Client: The target is a DUF302 domain-containing protein from Pseudomonadota, with this sequence: MPTMADDTVLVTVSNSDFRTAHDGLVEAIESEGLVVGSILPFRDMLARTAVGGGAIPYGEAEIIQFCSSLLAAELVREDPRQLTLCPLSIALYSLAENPTGIHLAYRSPGDSTAGRRRAESLLQRIVRRAAELARLRW

The starting design is an 82-residue minibinder: SDLERVASILRFLIRREGEEEKKNEIVEKLIEKYGEELVENAVKEAAKFLGRRGLELLRKRGFSEKIVKVYEEALEEEEKKQ

Backbone model:
């Protein structure tokens, strides 16, 4: 059985490409009535800060962040410490040796509160839709 | 809902570059699966979201005249509300 200590939810799409999956993820976020807040160019950030050009495992990697103000309001009303869940983030990456395998991943907010369950449900819907779009045959 | 799903697929197709033949094939498969009326309604939803920019993309990227016409008519309807 996979590790139980890891809160990472991972969906992998075979025979895709990073740009397709990126566009699919942006569309999936927008289909929920949300807007992408920021896109952190993670591979590029690692490359700029790597001392001596250390190995980078990714062919491409981005962290895509977005907000729902209604969900954020609910989360912090439940517990002000739940600010750490905001903004929601999805990692999008390919491994350097397999550029057509695209990974979408997020850290599960869990299910201990209604707000966390709604956040989890939203993330699941977005990733499922993004994966569907990334699978469209090109 | 099916409408939302098809509208999402249409927005995705409209905004991507290239593969115009494949895009039209996907649209035909959507019509076969969901029916012409639902797909046309989804085109109208995409028009509300993408606006005039989406029409430019549809024309540039070789979508069928039927789809372009439904989109354009929906745009004109939205512009009358303003």
């Amino acid at each position: 059985m996979p590790t139980m200590a890891d809160d990472t939810v991972l969906v992998t799409v075979s025979n895709s490409d990073f740009r397709t999956a990126h566009d699919g993820l942006v569309e999936a976020i927008e289909s929920e009535g949300l807007v992408v807040g920021s896109i952190l160019p993670f591979r590029d950030m690692l490359a700029r800060t790597a001392v001596g050009g250390g190995a980078i495992p990714y062919g491409e990697a981005e962290i895509i962040q977005f907000c729902s103000s209604l969900l954020a309001a609910e989360l912090v009303r439940e517990d002000p410490r739940q600010l750490t869940l905001c903004p929601l983030s999805i990692a999008l990456y390919s491994l350097a040796e397999n550029p057509t395998g695209i990974h979408l991943a997020y850290r599960s907010p869990g299910d201990s509160t209604a707000g966390r369950r709604r956040a989890e449900s939203l993330l699941q819907r977005i990733v499922r839709r993004a994966a569907e779009l990334a699978r469209l045959r090109w | 809902s099916d409408l939302e799903r098809v509208a999402s697929i249409l927005r995705f197709l409209i905004r991507r570059e290239g593969e115009e033949e494949k895009k039209n094939e996907i649209v035909e498969k959507l019509i076969e699966k969901y029916g012409e009326e639902l797909v046309e309604n989804a085109v109208k939803e995409a028009a509300k979201f993408l606006g005039r920019r989406g029409l430019e993309l549809l024309r540039k990227r070789g979508f069928s005249e039927k789809i372009v016409k439904v989109y354009e008519e929906a745009l004109e309807e939205e512009e009358k509300k303003q």

How does it sit on the target?

Consultant: The structures here are models, so every effect on binding is a prediction rather than a measurement. The binder leads with its first helix. Its F12 lies against target D23, G24, L133, L136 and W138. Binder R5 forms a salt bridge with target E132, R11 with E27, and R15 with E27 and E30, while S8 hydrogen-bonds to target E27 and R129. In the following loop, binder R16 reaches target T20 and D23. Binder L13, R16, E19, K22 and K23 gather around the target's last residue, W138.

Client: What does R16K do in the opening round?

Consultant: It ranks far worse, with no reliable placement on the target. The loop arginine pairs with target D23, hydrogen-bonds to T20 and rests against W138. Lysine keeps the charge, so this arrangement probably also depends on arginine's flat, hydrogen-bonding head.

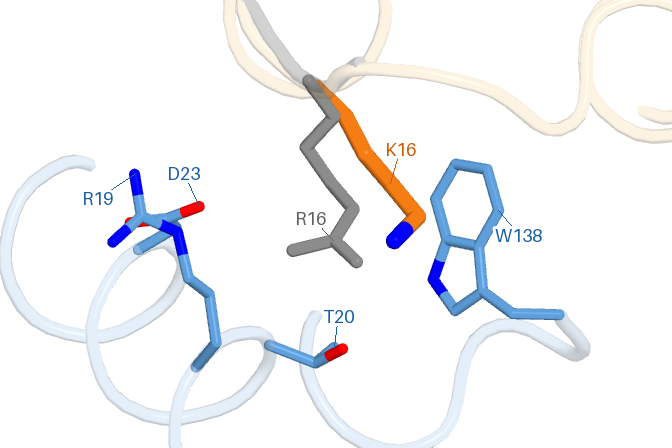
R16K overlaid on the earlier pose near target R19, T20, D23 and W138, with the old side chain gray, the new one orange and target residues blue. Throughout, dashed lines are the polar contacts of just the one model drawn; the text goes by what most predictions agree on, which may be fewer bonds.

Client: And R5I/I9L/F49Q?

Consultant: Far worse, and the docking becomes uncertain. Isoleucine cannot keep R5's salt bridge to target E132. Binder I9 only grazes target L133 and L136, as F49 in helix 3 does E30, but the blame cannot be divided among the mutations.

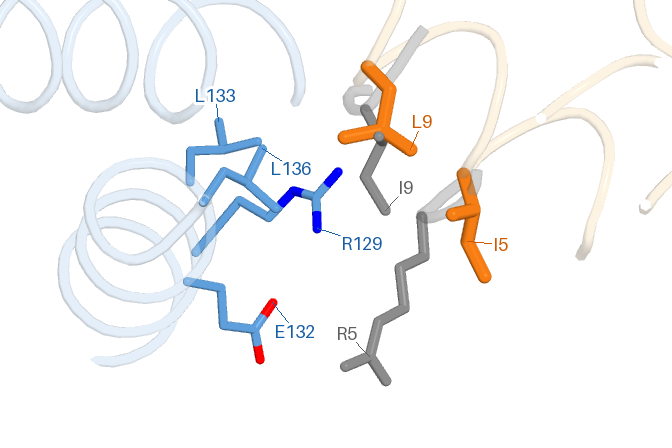
I9L and R5I beside target R129, E132, L133 and L136.

Client: How does R5H/F12K/L13Y fare?

Consultant: It ranks far worse and finds no convincing pose. A charge replaces the ring lying on target L133 and L136, plausibly a poor match for that hydrophobic patch. The binder's partners for target E132 and W138 change too, so F12K may not act alone.

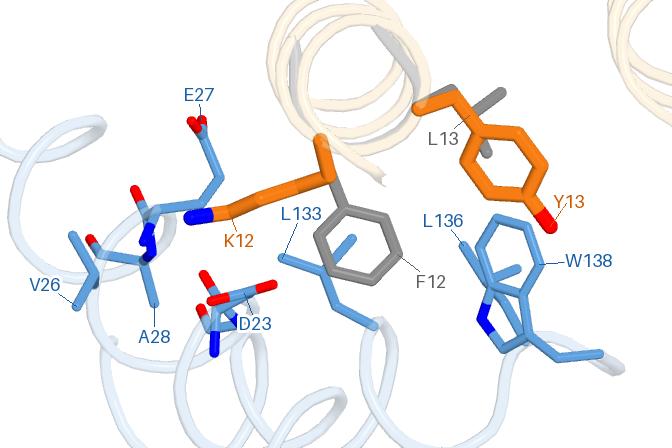
F12K and L13Y overlaid on the earlier pose near target D23, G24, E27, L133, L136 and W138.

Client: What about R15H/G18M?

Consultant: This one ranks worse. In the loop, M18 gains contact with target W138, and binder K22 hydrogen-bonds to that residue's backbone. However, the shorter, mostly neutral H15 loses the salt bridges to target E27 and E30, which may outweigh those gains.

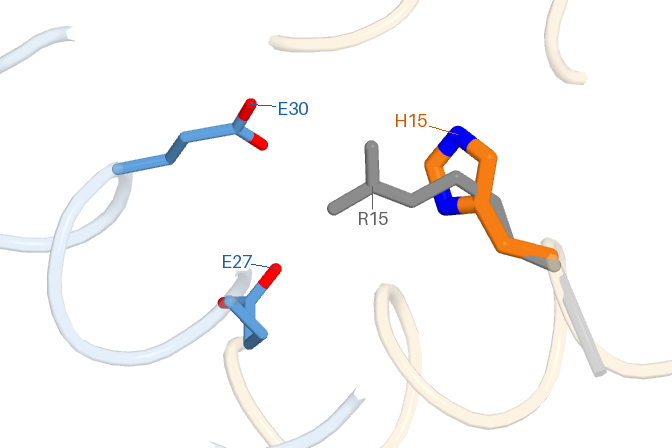
R15H with target E27 and E30.

Client: What comes of G18S/F49A?

Consultant: It ranks worse. Neither glycine nor serine at binder position 18 holds a contact, and alanine loses F49's light touch on target E30. Those small differences don't clearly explain the drop.

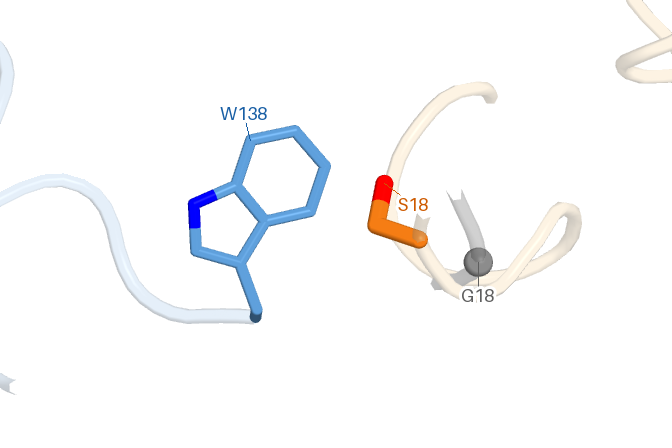
G18S near target W138.

Client: And R11L/R15L, in the first helix?

Consultant: The pair ranks far worse, leaving no dependable pose. Both arginines form salt bridges with target E27, and R15 also with E30. Leucine offers neither charge nor side-chain hydrogen bonds, so it probably leaves that acidic patch without partners.

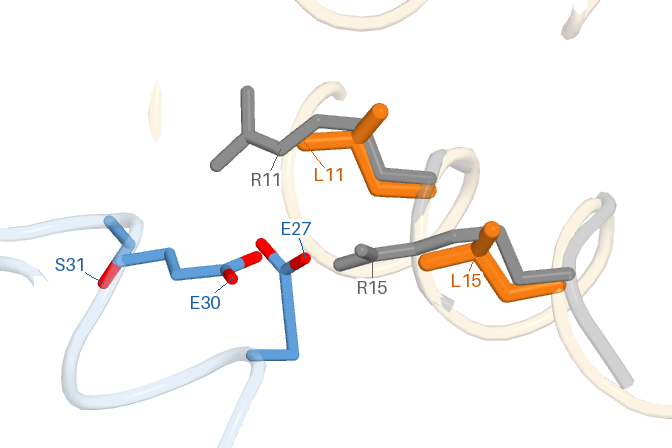
R11L/R15L overlaid on the earlier pose beside target E27, E30 and S31.

Client: How does the round with E17P/R53E go?

Consultant: It ranks better and becomes the working design. Loop residue E17 has no lasting contact, whereas P17 brushes target W138, and binder S8 now nestles against target R129. Position 53, in helix 4, stays off the interface. Proline may steady the loop, though neither mutation is tested alone.

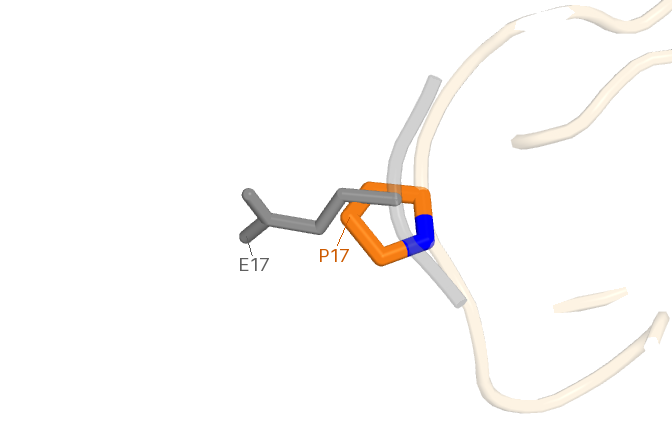
E17P, with no target residue near enough to draw.

Client: What happens with E4R/R15Q/E19D on top of that?

Consultant: The design ranks far worse, and its placement is unresolved. Glutamine cannot form R15's salt bridges, and aspartate shortens a side chain resting on target W138. E4R also puts a positive charge near target R129. Any of these could contribute.

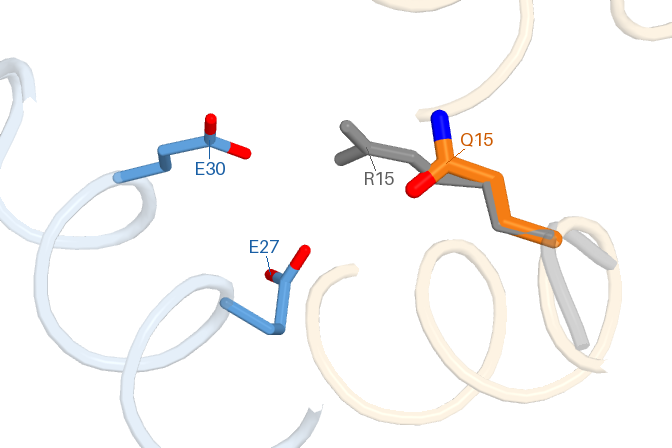
R15Q overlaid on the earlier pose with target E27 and E30.

Client: What about R16W/G18I?

Consultant: Far worse, with no trustworthy docking. Tryptophan is flat like arginine's head but cannot form its salt bridge to target D23. Isoleucine might also strain the loop, where G18 just skims target W138.

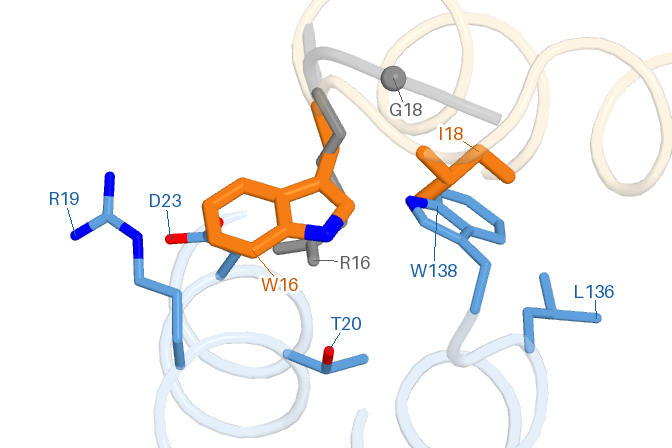
R16W/G18I overlaid on the earlier pose near target R19, T20, D23, L136 and W138.

Client: And E4L/R16Q?

Consultant: That ranks far worse, and the binder sits differently. Q16 keeps none of the arginine's contacts with target T20, D23 and W138, while L4 loses a faint contact with target R129. This fits the idea that binder R16 helps hold the original pose.

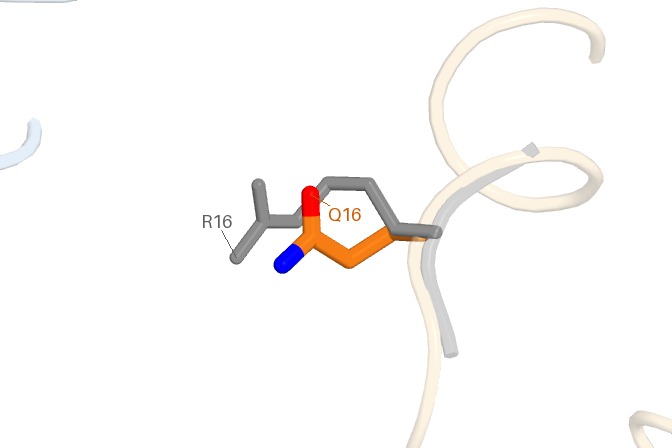
R16Q with the old binder overlaid on the new pose and no target residue near enough to draw.

Client: Where does E4T/R16E/F49A land?

Consultant: It ranks about the same, so the working design stays. The pose changes, and none of the new residues holds a target contact. The contacts don't explain the tie, and it doesn't show that glutamate suits the original site beside target D23.

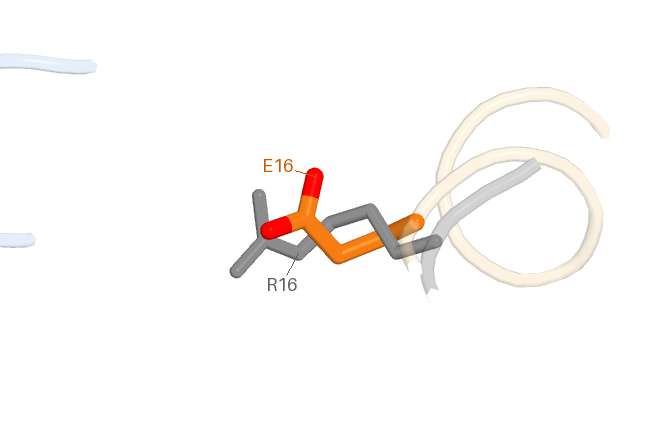
R16E with the old binder overlaid on the new pose and no target residue within drawing range.

Client: What does I9L/L13I do?

Consultant: It ranks worse. Binder I9 now sits against target L133, whereas L9 only grazes R129, L133 and L136. I13 still meets target W138. Binder R5 gains a backbone hydrogen bond to target R129, but S8 stops leaning on that residue. Both swaps preserve size and hydrophobicity, so shape seems to matter along this helix.

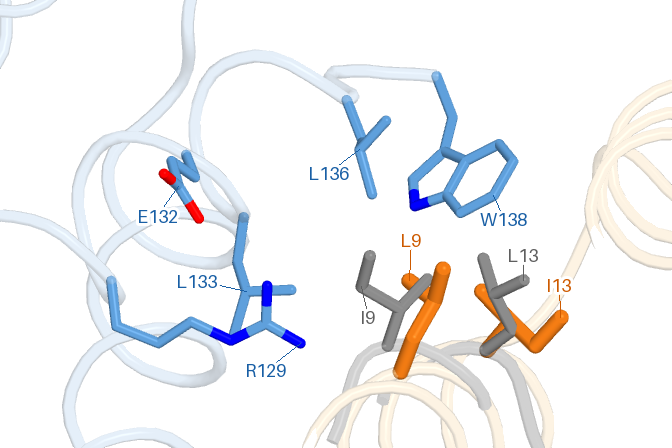
I9L/L13I with target R129, E132, L133, L136 and W138.

Client: And R5Q alone?

Consultant: Worse than the working design. Q5 rests against target R129 instead of forming a salt bridge with E132, and binder S8 loses its packing against R129. The charge pair appears worth keeping, even with a target arginine nearby.

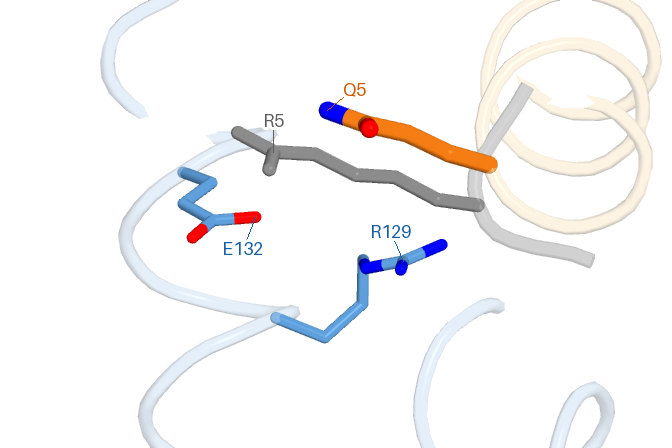
R5Q beside target R129 and E132.

Client: How about S8E/R16V/F49N?

Consultant: It ranks far worse and has no settled pose. The small S8 hydrogen-bonds to target E27 and R129, and a glutamate there could crowd the site or repel E27. Valine cannot supply R16's polar contacts, and the ring near target E30 goes too, so no single cause stands out.

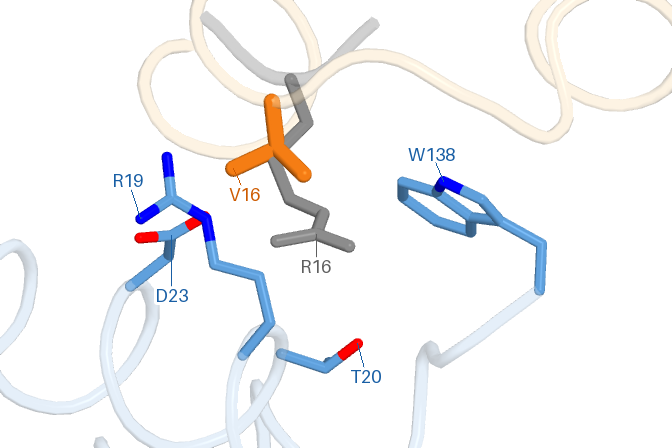
R16V overlaid on the earlier pose near target R19, T20, D23 and W138.

Client: What does E19G do in the loop?

Consultant: It ranks better and joins the working design. Glycine gives up most of E19's contact with target W138, but binder P17 gains a backbone hydrogen bond to that residue. Glycine's flexibility may let the loop fit the target's end more closely.

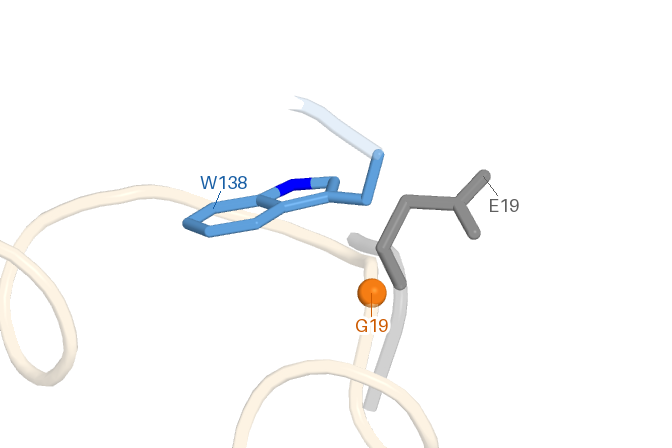
E19G with target W138.

Client: And K44R/F49L, in helix 3?

Consultant: The ranking is essentially level, and neither is kept. Position 44 has no stable contact either way. Leucine loses the contact F49 now makes with target E30, which suggests that contact is dispensable here.

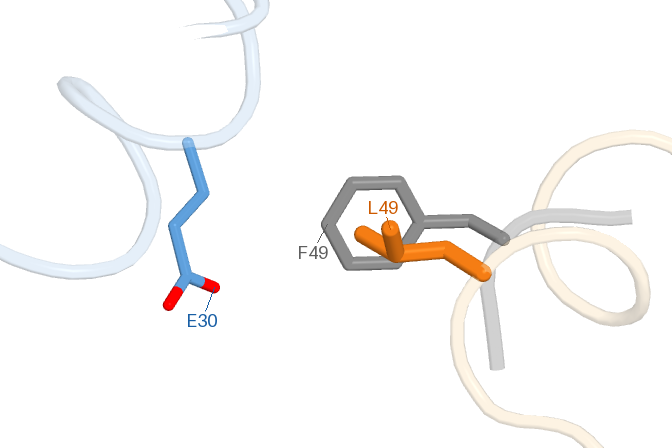
F49L near target E30.

Client: What comes of N24K/K33E/L58A?

Consultant: This round ranks better, and all three mutations carry forward. Positions 24 and 33 in helix 2 and 58 in helix 4 make no sustained target contact before or after. The only new interface feature is binder R16 lying close to the like-charged target R19, so the contacts don't account for the gain.

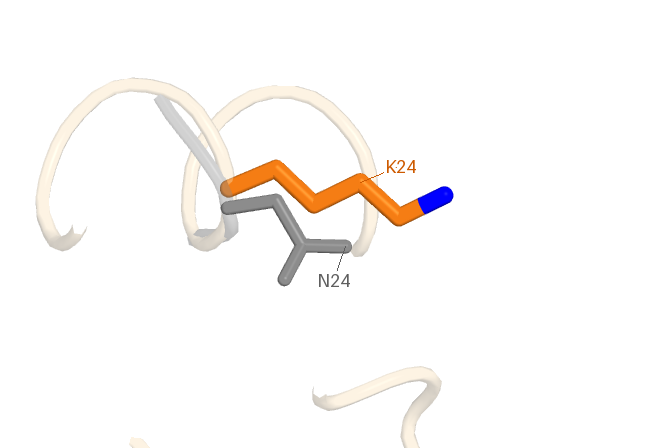
N24K, with no target residue close enough to show.

Client: And L38F/L75V?

Consultant: It ranks about the same, leaving the working design unchanged. These positions, in helices 3 and 5, engage the target with neither the old side chains nor the new.

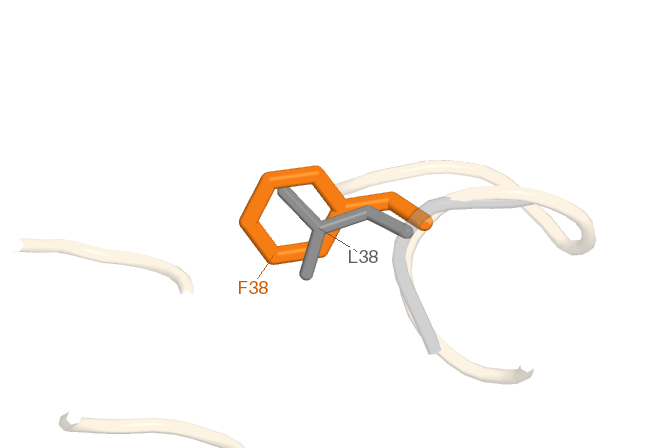
L38F, with no target residue within drawing range.

Client: Which design is best overall?

Consultant: The one carrying E17P/E19G/N24K/K33E/R53E/L58A. It ranks far better than the start, and its interface is predicted with confidence. Its sequence is: SDLERVASILRFLIRRPGGEEKKKEIVEKLIEEYGEELVENAVKEAAKFLGREGLELARKRGFSEKIVKVYEEALEEEEKKQ

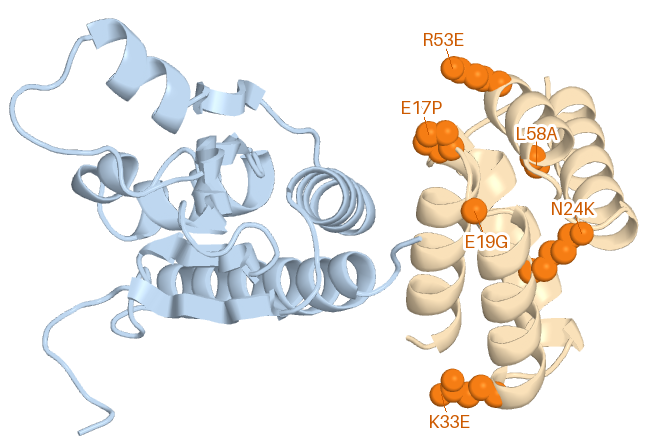
The final complex, with the target pale blue, the binder pale orange and side chains that differ from the start as orange spheres.

Client: So what does this target want from a binder?

Consultant: The predictions favor a helix with arginines facing the target's acids: binder R5 for E132, and R11 and R15 for the E27 and E30 patch. They favor keeping a small hydrogen-bonding S8, with hydrophobic I9, F12 and L13 against target L133, L136 and W138, though these positions change only in combinations. In this pose, arginine is the preferred residue at binder position 16, facing target T20 and D23, and even lysine cannot stand in. Beyond it, they favor a loop with P17 and G19 that hydrogen-bonds to target W138, while binder K22 and K23 flank that tryptophan and I26 meets target L136.

They disfavor neutralizing the helix's interface arginines and, less certainly, putting charge at position 12 or reshaping positions 9 and 13. Mutations away from the interface can also improve the ranking, for reasons the contacts leave open.